# Reshaping a nanobody against YtrA

The target is YtrA, an HTH-type transcriptional repressor from a Verrucomicrobiota bacterium, and the binder is a 118-residue nanobody. Numbering runs sequentially along each chain rather than following an antibody scheme.

Target: MTAMLRIDLASSVPVYEQIADGLRAEFVAATFQPGERLPTVRALAIDLGIHHNTVAQAYRQLAAEGWIELRRHHGAMAKPRSLPATPATSPDLFTRSLRELLAKALAGGVSRGLLARELSNAARRLDEGGL

Starting design: QVQLVESGGGLVQAGGSLRLSCVVSGSGFRIYSMGWYRQAPGKQRELVAAIYDDGELNYVDSVKGRFTISKDNAKKTVYLQMNSLKPEDTADYFCNLKAGFRDLQWVWGQGTQVTVSS

Here is the predicted structure of the unmutated complex.
């Protein structure tokens, strides 16, 4: 089973946000455990084909949010996580955002069958503890 | 395309030893880290040991001194030598690869069961 972080340069989402979002998903999926090292800023920038400052910005944002600890010689390290006592995102906001995403995909020509299959696959991954 | 195949699990008595192997298939990628994780029923997957691209090792405290991670680059294999096994080591053990290949990939094996009886 392979999960990946890909950068979409055509997206309206800034690249540093795409990196941060992808890594948050992997922290939730327990791909990185407390005390594990992340790739160095330089190494990740080379592999993603982007400037190291963009990766550094994503790492600083994740550190500010408490997901990682920045280290000089070992890059970034995953931190222990505590779930918030109150969810930061309401279920209603999530539902609305999901509907908007599906509508945008349909308007862009993605088939209903593909979307339904992807949603089913995502549900299965959630049940298995992943994303 | 990268795939991982674990082997070496089984049933063993407390105090015994097992050696897990994880064979990496595929090429054209840069490995950031390889590691072993374990998951007991009803629990979250946890890190057991990792080896990074600079040779640094990381072990969870509960296995330090008992488990050793190592690799053989010629065979594209990572090993976990597990000595002085305890019943609390019982779990599914998964190999993990974090690699760069025009993207950042996280590859999991299918897992190999280790059962330690008293």
């Amino acid at each position: 089973m392979t999960a990946m972080l890909r950068i979409d340069l055509a997206s309206s989402v800034p690249v540093y946000e795409q990196i941060a979002d992808g890594l948050r998903a992997e922290f939730v999926a327990a791909t990185f455990q407390p005390g594990e090292r992340l790739p160095t800023v330089r190494a990740l920038a080379i592999d993603l084909g982007i400037h190291h400052n963009t990766v550094a910005q994503a790492y600083r944002q994740l550190a500010a949010e408490g997901w990682i600890e920045l280290r000089r010689h070992h890059g970034a390290m995953a931190k222990p996580r505590s779930l918030p006592a109150t969810p930061a995102t309401s279920p209603d906001l999530f539902t609305r955002s999901l509907r908007e995403l599906l509508a945008k995909a349909l308007a862009g020509g993605v088939s209903r069958g593909l979307l339904a299959r992807e949603l089913s696959n995502a549900a299965r991954r959630l049940d298995e503890g992943g994303l | 395309q990268v795939q991982l195949v674990e082997s070496g699990g089984g049933l063993v008595q407390a105090g015994g030893s097992l050696r897990l192997s994880c064979v990496v298939s595929g090429s054209g990628f840069r490995i950031y880290s390889m590691g072993w994780y374990r998951q007991a029923p009803g629990k979250q997957r946890e890190l057991v040991a990792a080896i990074y691209d600079d040779g640094e090792l990381n072990y969870v405290d509960s296995v330090k001194g008992r488990f050793t991670i190592s690799k053989d680059n010629a065979k594209k294999t990572v090993y976990l030598q597990m000595n002085s096994l305890k019943p609390e080591d019982t779990a599914d053990y998964f190999c993990n690869l974090k690699a760069g290949f025009r993207d950042l990939q996280w590859v999991w094996g299918q897992g190999t069961q280790v059962t330690v009886s008293s």

The nanobody's CDR3 loop lies along the target's N-terminal strand, pairing backbone to backbone, while its Lys98 reaches target Glu36. CDR2 gathers around target Arg37, and CDR1 meets the helix carrying target Ala43 and Asp47. Framework residues cover target Gln33 and Glu36.

Every structure and outcome here is computed, with each change judged from a predicted complex rather than an experiment.

## Glutamine in place of Arg30, threonine in place of Asp103

Both binder residues form salt bridges, Arg30 with target Asp47 and Asp103 with target Arg6.

Q: Could these changes weaken the interaction with the target?

A: Yes, the prediction is weaker binding, and the model finds no reliable placement for the mutant. Losing charge pairing is a plausible cause, though neither change is tested alone.

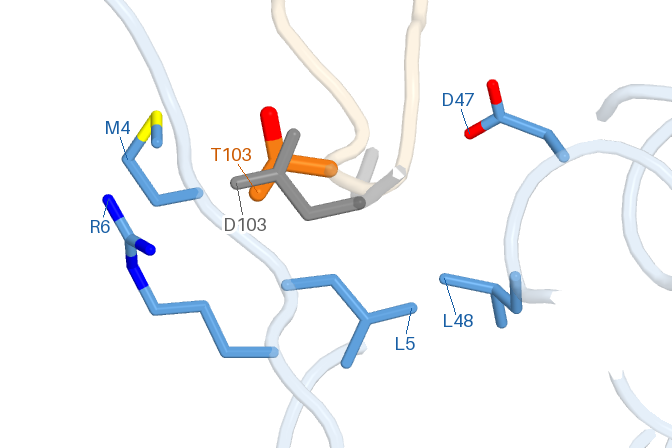
Threonine in place of Asp103 near target Arg6 and Asp47, with the old side chain gray, the new one orange and the target blue. Throughout, dashed lines are the polar contacts of just the one model drawn; the description keeps to bonds found in a majority of the models.

## Phenylalanine in place of Trp106

The binder's Trp106 rests against target Ala3, Met4, Leu5, Leu23, Glu26, Thr31 and Phe32.

Q: What does this change do to complex formation?

A: Complex formation is predicted to be favoured, making this the best design so far. Phenylalanine gives up Met4, Leu5 and Leu23 but keeps the rest, along with the backbone hydrogen bond to Ala3. The smaller ring may simply fit more comfortably.

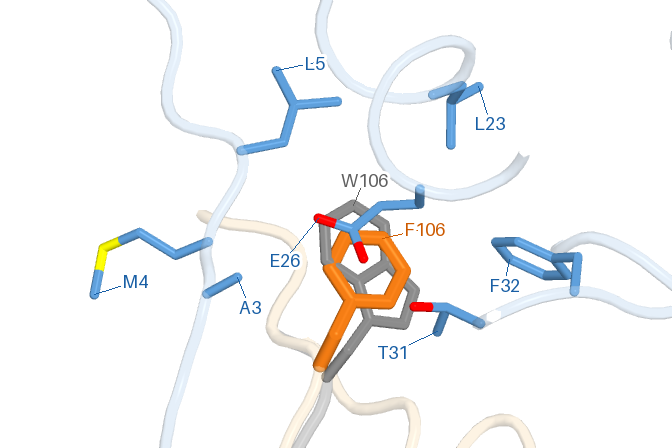
Phenylalanine in place of Trp106, with target Ala3, Leu23, Thr31 and Phe32.

## Threonine in place of Gly100, alanine in place of Val107

In the binder, Gly100 only grazes target Asp47, and Val107 leans on target Thr2.

Q: Does this pair reduce affinity?

A: Yes, predicted affinity falls sharply, so both changes are dropped. Thr100 gains a hydrogen bond to Asp47, while Ala107 leaves Thr2 and just brushes target Met1. These contacts hardly explain so large a loss, but the loop may need glycine's flexibility.

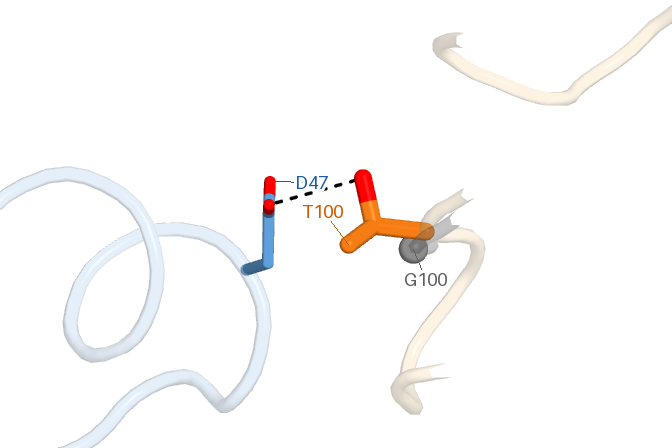
Threonine in place of Gly100, beside target Asp47.

## Glycine in place of Asp103, asparagine in place of Gln105

The binder's Asp103 pairs with target Arg6 and makes a backbone hydrogen bond to target Asp47. Its Gln105 skims target residues 2 to 4.

Q: Is binding impaired by these changes?

A: Not at all; modelled binding is enhanced, and both join the best design so far. Gly103 keeps the backbone bond, and Asn105 now hydrogen-bonds to Arg6. Perhaps the loop settles better without an acid near Asp47, though the credit cannot be divided.

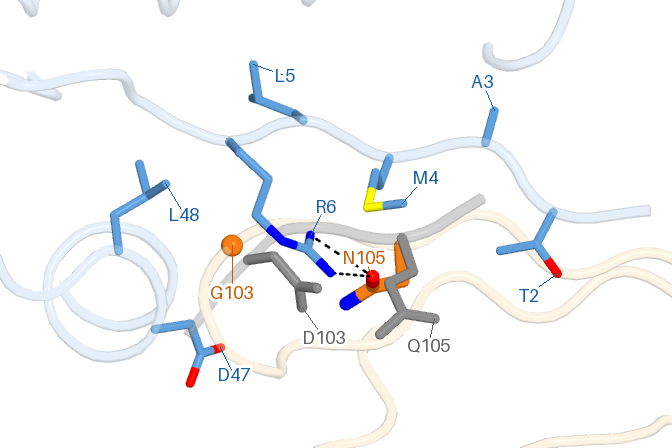
Glycine in place of Asp103 and asparagine in place of Gln105, with target Met4, Arg6 and Asp47.

## Glycine in place of Asp54, proline in place of Phe106

The binder's Asp54 forms a salt bridge with target Arg37. Its Phe106 sits against target Met4, Thr31 and Phe32 and bonds to the backbone of Ala3.

Q: Is this mutant's binding stronger or weaker?

A: Much weaker by prediction, with no trustworthy pose. Proline lacks the backbone NH used in strand pairing, and glycine cannot form a salt bridge, so either could be responsible.

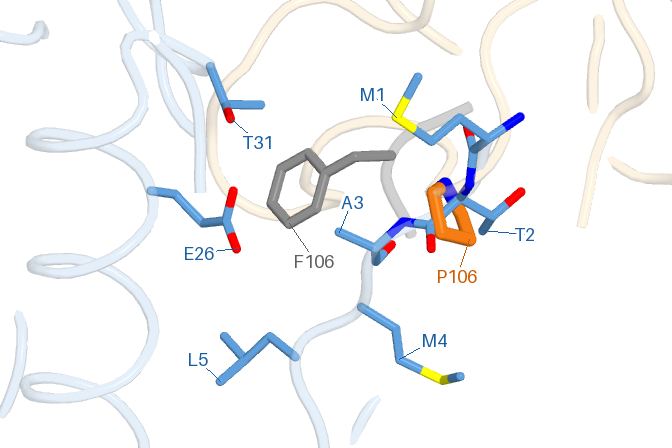
Proline in place of Phe106, overlaid on the earlier pose near target Ala3, Met4 and Thr31.

## Arginine in place of Asn58

The binder's Asn58 hydrogen-bonds to the backbone of target Gly35.

Q: Is this a neutral change for binding?

A: Yes, it is computed to be neutral, and asparagine stays. Arginine makes only glancing contact with Gly35, suggesting that the hydrogen bond contributes little.

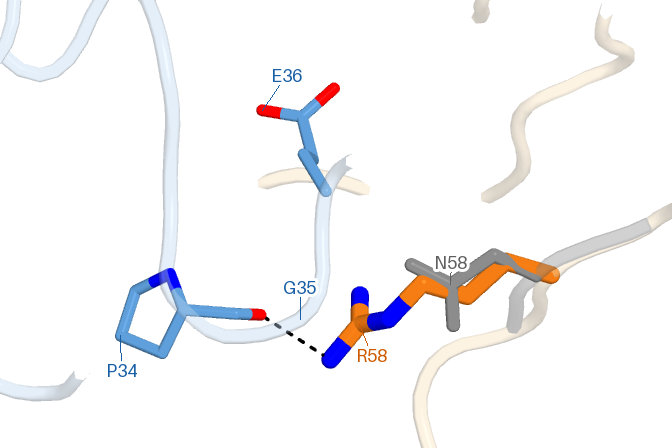
Arginine in place of Asn58, with target Pro34, Gly35 and Glu36.

## Leucine in place of Phe101

The binder's Phe101 has only faint contact with target Arg6 and Asp47.

Q: Could leucine weaken the interaction?

A: Unlikely; predicted binding stays similar, and the change is not kept. Leu101 bonds to Arg6 through its backbone, while binder Arg102 loses a backbone bond to Asp47. The side chain here probably matters little.

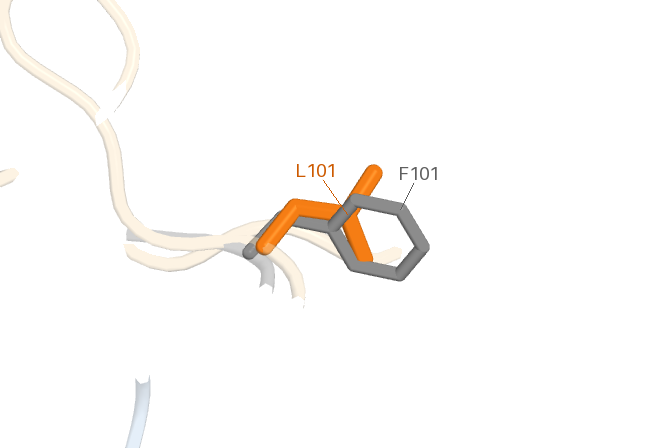
Leucine in place of Phe101, with no target residue close enough to draw.

## Arginine in place of Tyr32, proline in place of Val107

The binder's Tyr32 lies against target Pro39 and Ala43, hydrogen-bonding to Asp47 and the Ala43 backbone. Its Val107 now only brushes target Met1 and Thr2.

Q: How does complex formation respond?

A: It is predicted to be strongly disfavoured, and no dependable pose emerges. Arginine may suit the nonpolar patch poorly, or proline may distort the binder's strand.

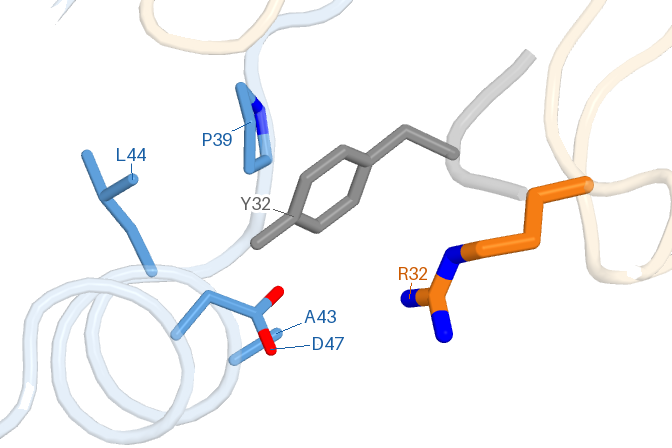
Arginine in place of Tyr32, overlaid on the earlier pose near target Pro39, Ala43 and Asp47.

## Glutamate in place of Asp54, tyrosine in place of Val107

The binder's Asp54 pairs with target Arg37, while Val107 sits loosely by the target's N-terminus.

Q: Do these changes reduce affinity?

A: No, computed affinity holds steady, and neither is adopted. Glu54 preserves the salt bridge and Tyr107 rests on target Thr2. Both positions seem to have room for something longer.

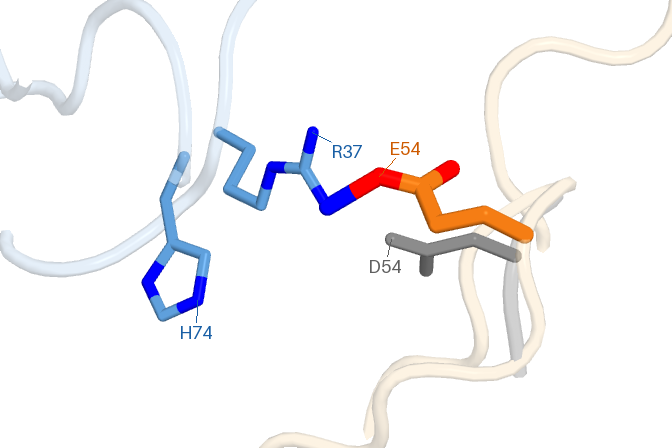
Glutamate in place of Asp54, with target Arg37 and His74.

## Threonine in place of Lys98, glutamate in place of Asn105

The binder's Lys98 lies across target Thr31 and Phe32, bonds to the Thr31 backbone and forms a salt bridge with Glu36. Its Asn105 hydrogen-bonds to target Arg6.

Q: Is binding impaired by this pair?

A: Yes, severely, according to the model. Thr98 retains only a hydrogen bond to Glu36, and Glu105 trades Arg6 for target Thr2 and Met4. Binder Arg30 also loses its salt bridge to target Asp47. Lysine's reach and charge may be missed, but glutamate could share the blame.

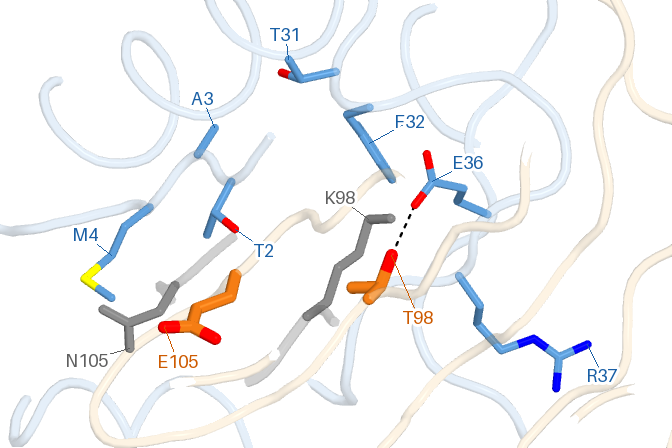
Threonine in place of Lys98 and glutamate in place of Asn105, with target Met4, Thr31, Phe32 and Glu36.

## Glycine in place of Tyr32, arginine in place of Gly100

The binder's Tyr32 covers target Pro39 and Ala43 and bonds to Asp47, which binder Gly100 scarcely reaches.

Q: Stronger or weaker binding for this mutant?

A: Weaker, the model predicts. Arg100 gains a salt bridge with Asp47, but Gly32 makes no lasting contact. The missing ring, the lost glycine at 100, or both may outweigh that gain.

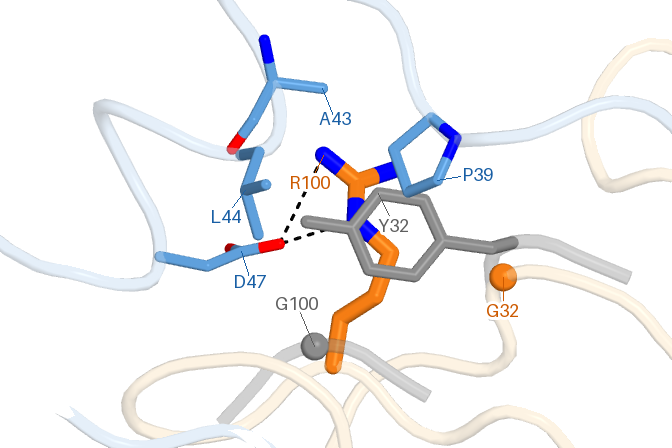
Glycine in place of Tyr32 and arginine in place of Gly100, with target Pro39, Ala43 and Asp47.

## Serine in place of Glu56

The binder's Glu56 forms a salt bridge with target Arg37.

Q: Is this change neutral for binding?

A: Yes, it is expected to be, and glutamate stays. Serine hydrogen-bonds to Arg37 instead, and binder Asp54 probably supplies enough negative charge.

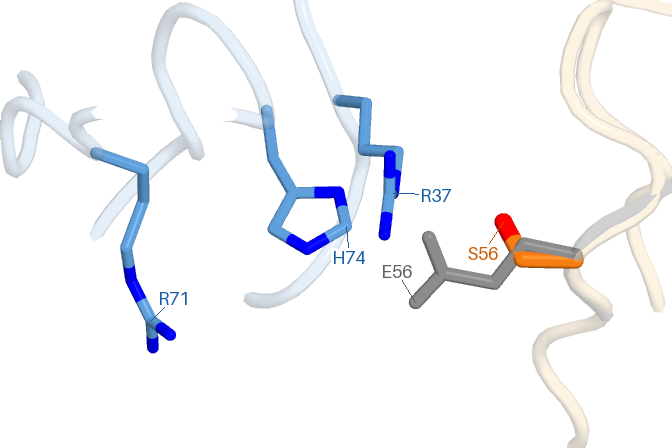
Serine in place of Glu56, with target Arg37, Arg71 and His74.

## Proline in place of Gly100

The binder's Gly100 sits just within reach of target Asp47.

Q: Could proline weaken the interaction?

A: Yes, it is predicted to weaken it greatly. Proline presses against Asp47, and binder Arg102 and Gly103 lose their backbone bonds to that residue. Together with the threonine and arginine mutants, this suggests the loop needs glycine's small size or flexibility.

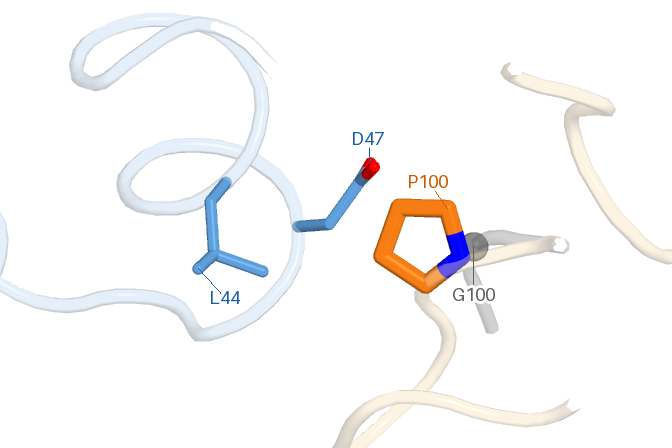
Proline in place of Gly100, with target Leu44 and Asp47.

## Phenylalanine in place of Tyr32

The binder's Tyr32 offers a ring to target Pro39 and Ala43, and hydrogen bonds to Ala43 and Asp47.

Q: What happens to complex formation?

A: It is predicted to be about unaffected, so tyrosine stays. Phenylalanine loses the hydrogen bonds and settles against target Arg37, Leu38 and Pro39. The ring appears to matter more than the hydroxyl.

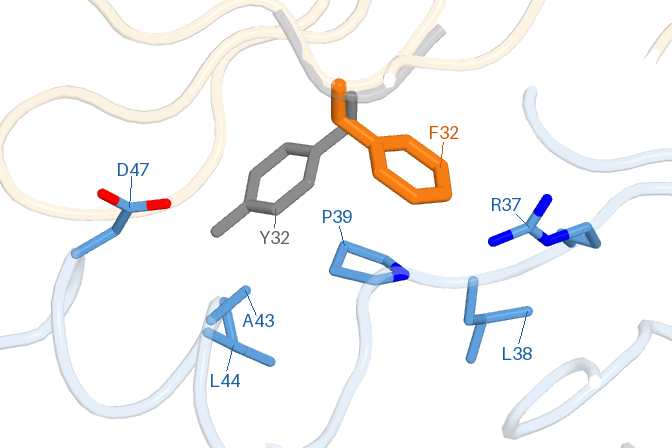
Phenylalanine in place of Tyr32, with target Arg37, Leu38, Pro39 and Asp47.

## Threonine in place of Asn58, methionine in place of Phe106

The binder's Asn58 bonds to the backbone of target Gly35. Its Phe106 pairs with the backbone of target Ala3 and touches Met4, Glu26, Thr31 and Phe32.

Q: Do these changes reduce affinity?

A: No, predicted affinity rises, and both are kept. Thr58 holds its bond and nestles against Gly35. Met106 shifts its backbone pairing to target Thr2 and contacts Met4 and Thr31, while binder Val2 and Phe29 pick up target Met1. A flexible side chain may let the target's strand reseat, though threonine could also contribute.

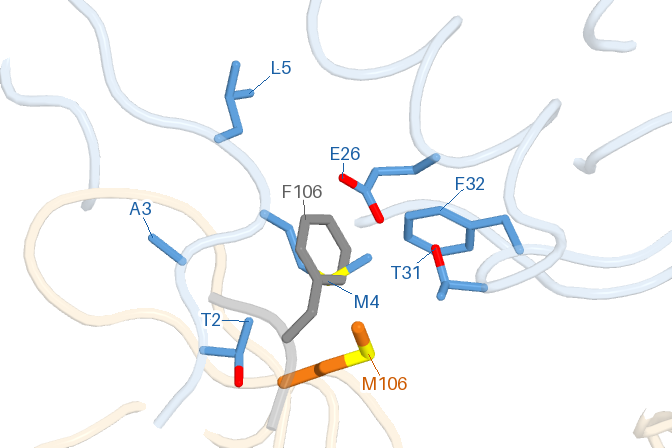
Methionine in place of Phe106, with target Thr2, Met4 and Thr31.

## The resulting design

That mutant is the best overall, with a confidently modelled interface and far better predicted binding than the start. It carries threonine in place of Asn58, glycine in place of Asp103, asparagine in place of Gln105 and methionine in place of Trp106.

Final design: QVQLVESGGGLVQAGGSLRLSCVVSGSGFRIYSMGWYRQAPGKQRELVAAIYDDGELTYVDSVKGRFTISKDNAKKTVYLQMNSLKPEDTADYFCNLKAGFRGLNMVWGQGTQVTVSS

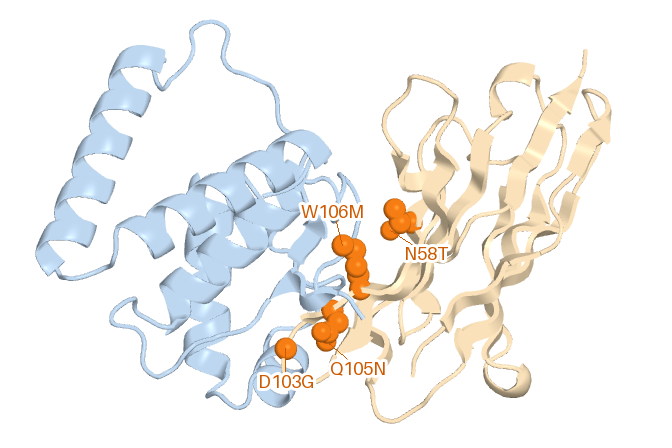
The whole final complex, with the target pale blue, the binder pale orange and side chains that differ from the start as orange spheres.

## What YtrA wants from a binder

The predictions favor a CDR3 that pairs with the target's N-terminal strand and presents a hydrophobic side chain smaller than tryptophan at binder position 106. They favor glycine at 100 and, as a pair, Gly103 and Asn105, which meet target Asp47 and Arg6.

Elsewhere, the favored designs keep an aromatic ring at binder position 32 over target Pro39, Lys98 against target Glu36, Arg30 against target Asp47 and an acid at 54 beside target Arg37. The evidence for these comes largely from paired changes. Binder positions 56, 58 and 101 look more forgiving.

Proline is best avoided at binder position 100, and probably at 106 and 107. An added contact with target Asp47 is not enough in itself: every mutant that gains one through position 100 is predicted to bind more weakly.